# Nanobody interface with a GIY-YIG nuclease

## The starting design

The target is a GIY-YIG nuclease family protein from Hyphomicrobiales, possibly a single domain of it. All structures and binding effects here are computed, and none has been tested experimentally.

Target sequence: MANCPTDGGIYVLLARLEQPLTITRPRLAELEPGLYVYAGSAYGPGGLRSRLARHLRPDKPQRWHIDQITTRAETKYAIGWTDGKECELQAALAAGGNITYPLPGFGSSDCRSCPSHLLRIIL

Starting nanobody: DVQLVESGGGLVQAGGSLRVSCAASGRTSSVLVTGWFRQAPGKEREFVAAISLVLDSTYYADSVKGRFTISRDSAKNTVYLQMNSLKPEDTAVYYCAASNLVPYDGRLTESSFKYWGQGTQVTVSS

The predicted pose of the binder on its target:
Amino acid sequence: MANCPTDGGIYVLLARLEQPLTITRPRLAELEPGLYVYAGSAYGPGGLRSRLARHLRPDKPQRWHIDQITTRAETKYAIGWTDGKECELQAALAAGGNITYPLPGFGSSDCRSCPSHLLRIIL
Amino acid sequence: DVQLVESGGGLVQAGGSLRVSCAASGRTSSVLVTGWFRQAPGKEREFVAAISLVLDSTYYADSVKGRFTISRDSAKNTVYLQMNSLKPEDTAVYYCAASNLVPYDGRLTESSFKYWGQGTQVTVSS
């Protein structure tokens, strides 16, 4: 039996919006221009490389809520780590301070202690 | 937890060709970019080429564009640098490096690379 998560891990997407963006899912909101950070994990088939390839390509249908942001961001970066837990990653990102949660509950339905897995950096 | 091993260095005549390889092992799932740097005696280490393992995009220093080609064999977890039209100025120790960062615009600096091999010598004689 395989017991090594060699294809899986956690990641951060960093995205900069230069223009205001109206999103409609999960609910109507307006995102200010600024720097946004999204915490995620990829433990399914294809692992980190496949998941990040999906997020970083601009020519995709908007199927997931995060796609509304990643298809409109002018600048996108990704960082990955083998193994780890998405909720712990979110907590580590938030611990640095100078953040807000423009969409409370976004991407965090499986994590009762996380306000949101989408953070906005206040400069 | 990631090991990088270079091979394929050696002595070659100017105008010749040489292929160097970088085999990665260990916990490689977070290796998202693999690249090559080189350091000539008395000089700073400089970027040569990189390939994104996420996007399959390639990046080259201006001094090697059109002469060097980076590629990969995912089945062997190996990255190659094919070096053609070699010049004495290409003489250096060539280092393989790996990163867990995928930059938007392909700008790669030495500080972005977390894992490094021991290097392989390439010598181009005139």

Numbering runs sequentially along each chain, not by an antibody scheme. Residues belong to the nanobody unless marked as the target's.

CDR3 pairs backbone to backbone with a target strand, at Lys76, Ala78 and Gly80. CDR2 rests on the target helix running through Arg49, Leu52, Ala53 and Leu56. CDR1 reaches from that helix to target Asp7 and Trp81 through Asp83. Each variant is built on and compared with the baseline, the best design so far.

## CDR1 and its neighboring loops

In p.Arg27Gln + p.Ser29Asn + p.Val31Ser, the outgoing Arg27 forms a salt bridge with target Asp83, Ser29 touches target Asp7 and hydrogen-bonds to target Thr82, and Val31's backbone bonds to target Arg49. The variant looks like a worse predicted binder than the baseline. Asn29 adds bonds to the target backbone at Thr6 and Gly8, but the salt bridge and Ser30's backbone bond to target Thr82 disappear, which may outweigh the gain.

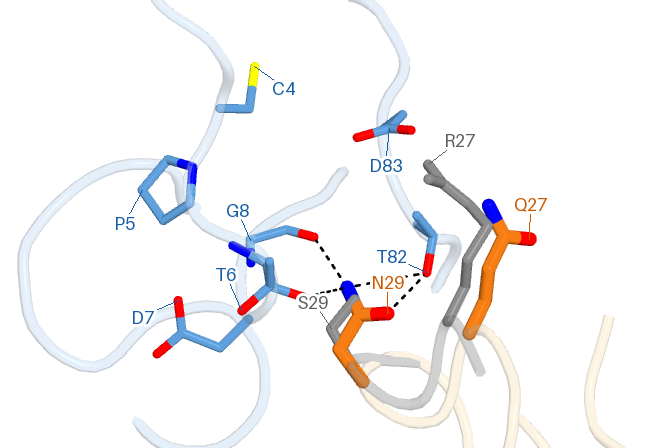
p.Ser29Asn and p.Arg27Gln near target Asp7, Thr82 and Asp83, with old side chains gray, new ones orange and target residues blue. In every panel, a dashed line is a polar contact in that particular model; the discussion ignores those that don't recur across predictions.

Let's talk about p.Leu55Thr + p.Asn100Ser + p.Tyr104Leu. Leu55 touches target Leu56, Asn100 bonds to target Gly80 through backbone and side chain, and Tyr104 lies against target Thr75 and Lys76. The combination badly hurts predicted binding. No reliable pose emerges; shrinking side chains on both helix and strand may remove too much support.

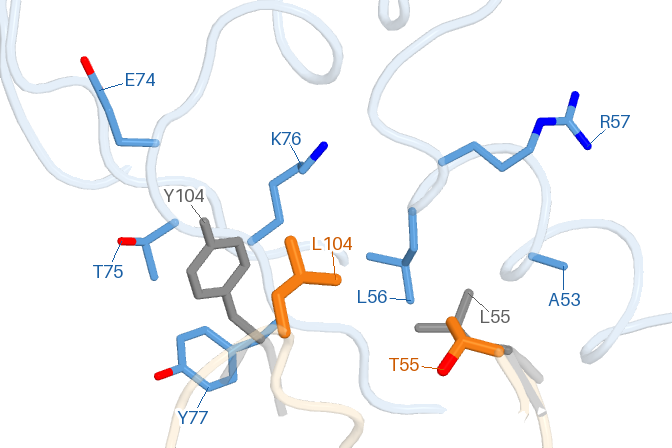
p.Tyr104Leu and p.Leu55Thr near target Leu56, Thr75 and Lys76.

With p.Thr28Val + p.Ser29Val, the swaps fall on Thr28, whose backbone bonds to target Arg49, and Ser29, beside target Asp7 and Thr82. The pair is expected to weaken the complex. Val28 keeps the backbone bond, while Val29 packs against target Asp7, Gly8 and Thr82 without a hydrogen bond. A branched, nonpolar group may suit this polar corner poorly.

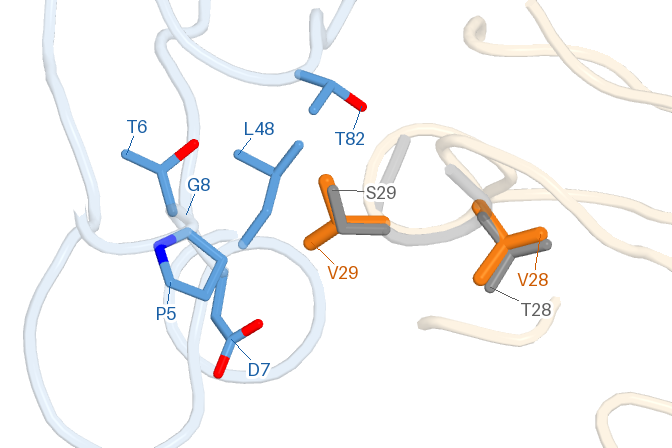
p.Ser29Val and p.Thr28Val near target Asp7, Gly8 and Thr82.

The p.Thr28Gln + p.Val54Arg + p.Leu101Tyr variant changes Thr28 at target Arg49, Val54 against target Arg49, Leu52 and Ala53, and Leu101 on target Ile79. It looks like a far worse binder in the models. Its placement is uncertain. Arg54 would bring positive charge beside target Arg49, a plausible but unisolated cause.

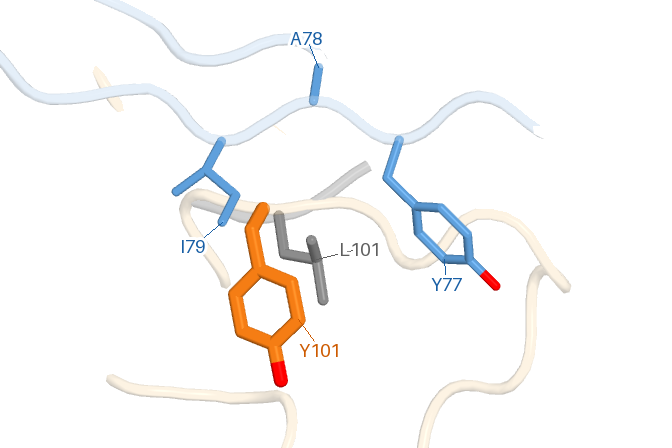
p.Leu101Tyr overlaid on the earlier pose, beside target Tyr77, Ala78 and Ile79.

## The CDR3 strand and the CDR2 helix contact

Consider p.Pro103Ser, where the proline rests on target Tyr77. The swap helps predicted binding and joins the baseline. Ser103 keeps that contact, and Val102 now also packs against target Ala78. Removing proline's ring probably lets the backbone settle more comfortably along the target strand.

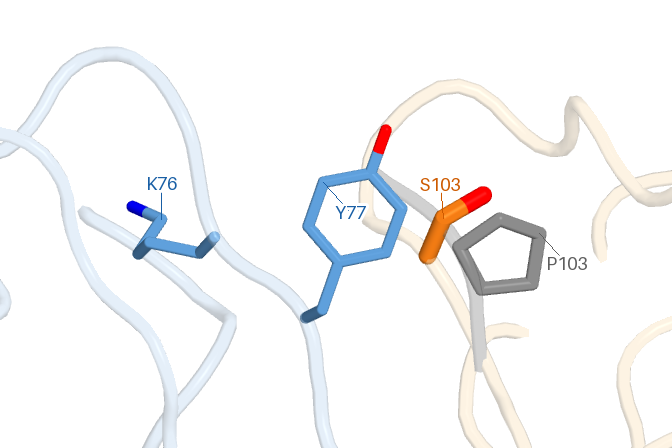
p.Pro103Ser beside target Lys76 and Tyr77.

In p.Val54Ile + p.Ser103Phe, the valine sits on target Leu52 and Ala53, and the serine on target Tyr77. These swaps are expected to weaken the complex greatly. The model cannot settle on a pose. Both add bulk, so crowding at either site is possible.

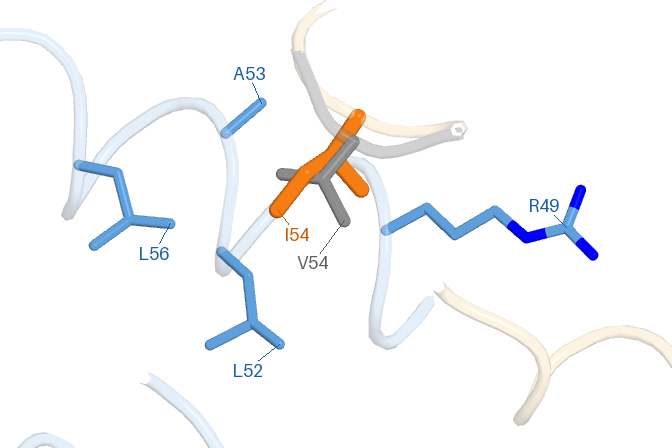
p.Val54Ile overlaid on the earlier pose, near target Arg49, Leu52, Ala53 and Leu56.

The p.Thr28Gly + p.Leu55Gly + p.Asn100Met variant replaces Thr28 at target Arg49, Leu55, now just grazing target Leu56, and Asn100 at target Gly80. It looks like a much poorer predicted binder. No dependable arrangement appears. Glycines may loosen the loops, and methionine cannot reproduce asparagine's side-chain bond to the strand.

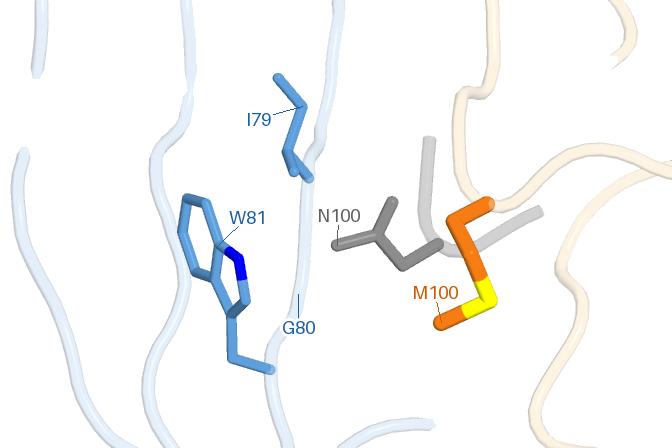
p.Asn100Met near target Ile79, Gly80 and Trp81.

Let's talk about p.Val54Glu, at the valine lying on target Leu52 and Ala53. Alone, it severely hurts predicted binding. The pose becomes unreliable even though target Arg49 offers an opposite charge nearby. Burying a carboxylate against this nonpolar patch probably costs more than any attraction repays.

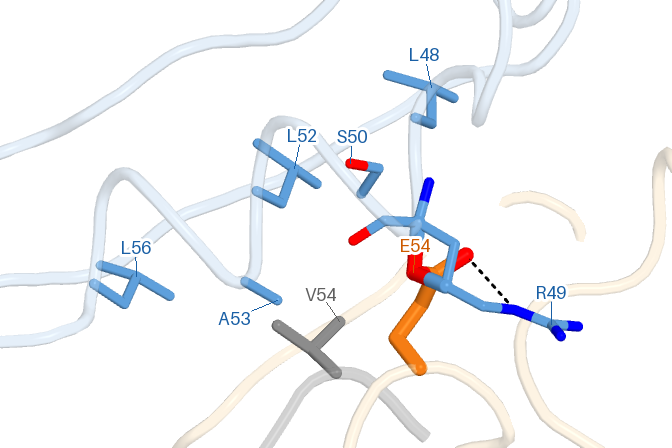
p.Val54Glu near target Arg49, Leu52 and Ala53.

## Between the helix and the strand

In p.Ser29Ala + p.Leu32Phe, the serine touches target Asp7 and bonds to target Thr82, while the leucine contacts only target Leu52. The pair is expected to strengthen the complex, and both swaps carry forward. Phe32 spans target Leu48, Arg49, Leu52, Ile79 and Gly80. Ala29 keeps the target Asp7 contact but gives up the hydrogen bond, and Arg27 gains one to target Thr82. The ring filling the space between helix and strand is the likeliest benefit, though neither swap is tried alone.

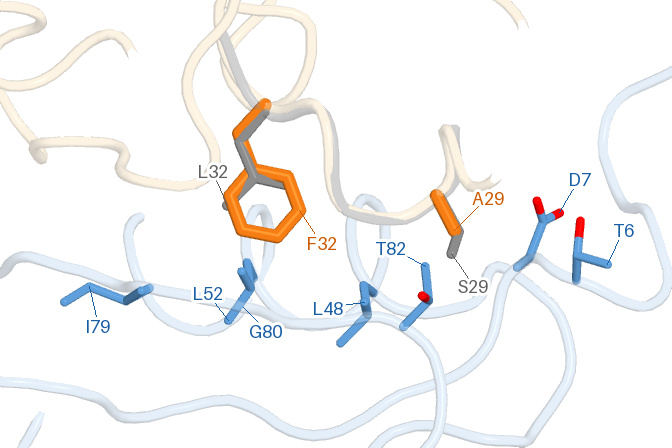
p.Leu32Phe and p.Ser29Ala near target Asp7, Leu48, Leu52, Ile79 and Thr82.

The p.Phe32Trp + p.Leu55Asn + p.Asn100Tyr variant alters that ring, Leu55's light contact with target Leu56, and Asn100's bonding to target Gly80. It looks like a far worse predicted binder. There is no trustworthy pose. Larger rings at 32 and 100 could compete for room, and tyrosine lacks the amide that bonds to the strand.

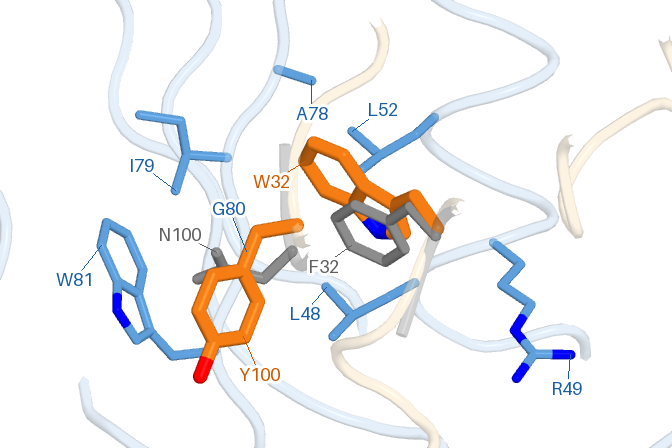
p.Phe32Trp and p.Asn100Tyr overlaid on the earlier pose, near target Leu48, Leu52, Ile79 and Gly80.

Consider p.Ser30Asn + p.Leu53Pro + p.Ser103Phe, whose old residues touch target Trp81, Arg49 and Tyr77, respectively. Together they sharply hurt predicted binding. Docking is uncertain. Proline may distort CDR2, and Phe103 again appears in a poorly placed variant, but the blame cannot be divided.

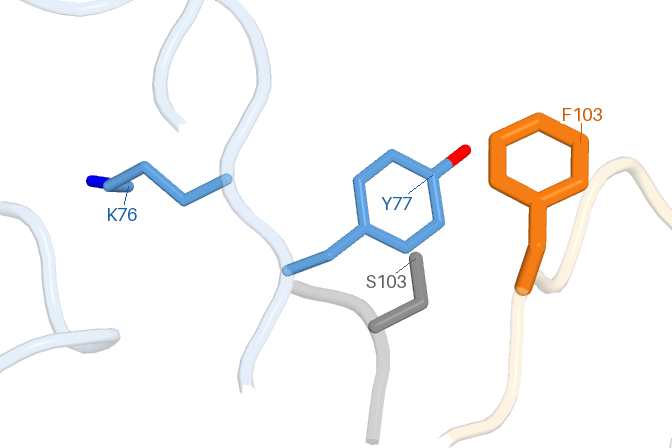
p.Ser103Phe overlaid on the earlier pose, beside target Lys76 and Tyr77.

On its own, p.Val54Ile enlarges the residue resting on target Arg49, Leu52 and Ala53. It is expected to weaken the complex. Ile54 keeps the same partners, but Phe32 loses contact with target Arg49. The extra carbon may disturb an already snug fit.

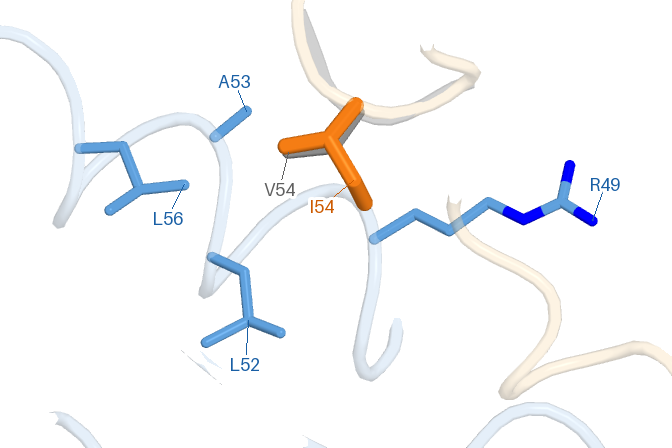
p.Val54Ile near target Arg49, Leu52, Ala53 and Leu56.

## Along the strand and its flanks

In p.Ser30Ala + p.Asp105Arg + p.Phe113Tyr, Ser30 lies against target Trp81, while Asp105 and Phe113 have no steady partner. The variant looks like a better predicted binder and becomes the baseline. Ala30 stays on target Trp81, Tyr113 makes no lasting contact, and Arg105 forms a salt bridge with target Glu74. Reversing the charge near that glutamate is the probable gain, although the other swaps may contribute.

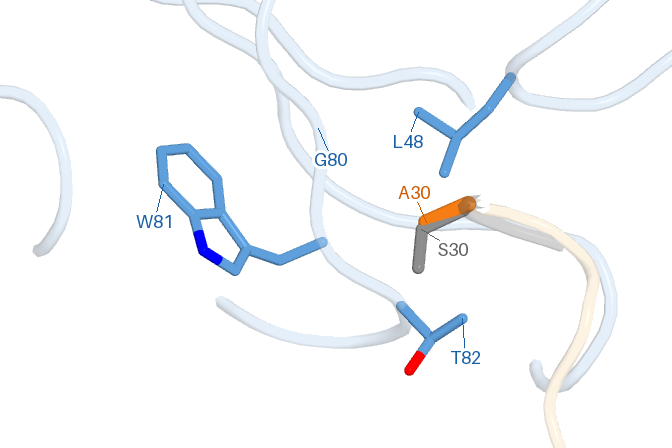
p.Ser30Ala near target Gly80, Trp81 and Thr82.

Let's talk about p.Leu55Gln + p.Asn100Asp. Leu55 packs against target Leu56, and Asn100 touches target Ile79 while bonding to target Gly80. The pair greatly hurts predicted binding. No convincing pose remains. Aspartate matches asparagine's shape but lacks its side-chain hydrogen-bond donor, and glutamine makes a nonpolar contact polar; either could matter.

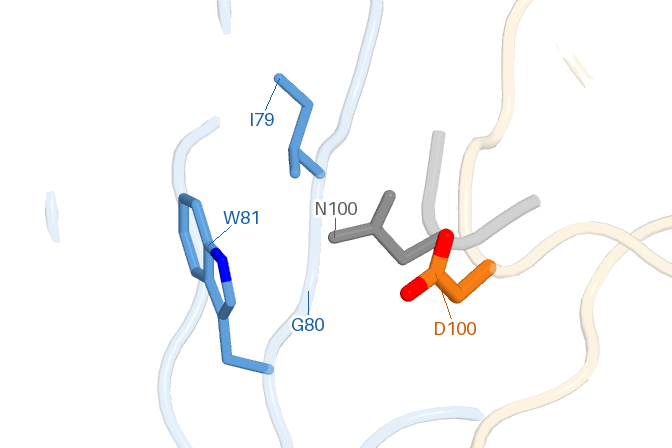
p.Asn100Asp near target Ile79, Gly80 and Trp81.

In p.Phe32Tyr + p.Tyr104Asp, the phenylalanine sits between helix and strand, and the tyrosine touches target Pro58 and Lys76. The swaps are expected to weaken the complex substantially. Yet Asp104 gains a salt bridge and a further hydrogen bond with target Lys76, and Arg105 adds contacts with target Glu74 and Thr75. Tyr32 loses target Ile79, and position 104 loses target Pro58. The contacts do not fully explain the drop, but a buried hydroxyl and lost ring packing may be responsible.

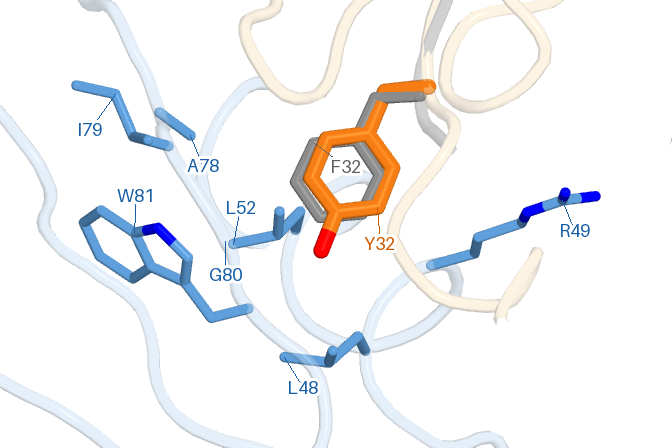
p.Phe32Tyr near target Leu48, Leu52, Ile79 and Gly80.

## The final design

The best design carries p.Ser29Ala + p.Ser30Ala + p.Leu32Phe + p.Pro103Ser + p.Asp105Arg + p.Phe113Tyr. It is predicted to bind far better than the start, with a confidently modeled interface.

Final sequence: DVQLVESGGGLVQAGGSLRVSCAASGRTAAVFVTGWFRQAPGKEREFVAAISLVLDSTYYADSVKGRFTISRDSAKNTVYLQMNSLKPEDTAVYYCAASNLVSYRGRLTESSYKYWGQGTQVTVSS

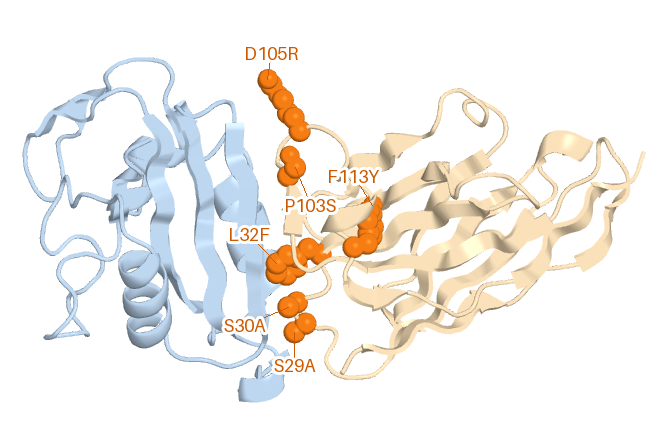
The final complex, with the target pale blue, the nanobody pale orange and side chains that differ from the start as orange spheres.

## What this target wants

The predictions favor a CDR3 that pairs with the target strand through the backbones of Asn100, Val102 and Tyr104. Serine is preferred to proline at 103, and arginine at 105 complements target Glu74. Between helix and strand they favor phenylalanine at 32, and on the helix, compact, nonpolar valine at 54. The favored CDR1 has small residues at 29 and 30 and keeps Arg27 for target Asp83.

The clearest things to avoid are glutamate and, less severely, isoleucine at 54. The models also disfavor every variant that replaces Leu55, Asn100 or Tyr104, or puts tyrosine or tryptophan at 32 or phenylalanine at 103, though those swaps always come with others. Added polar contacts do not guarantee better predicted binding when existing packing or charge pairing is lost.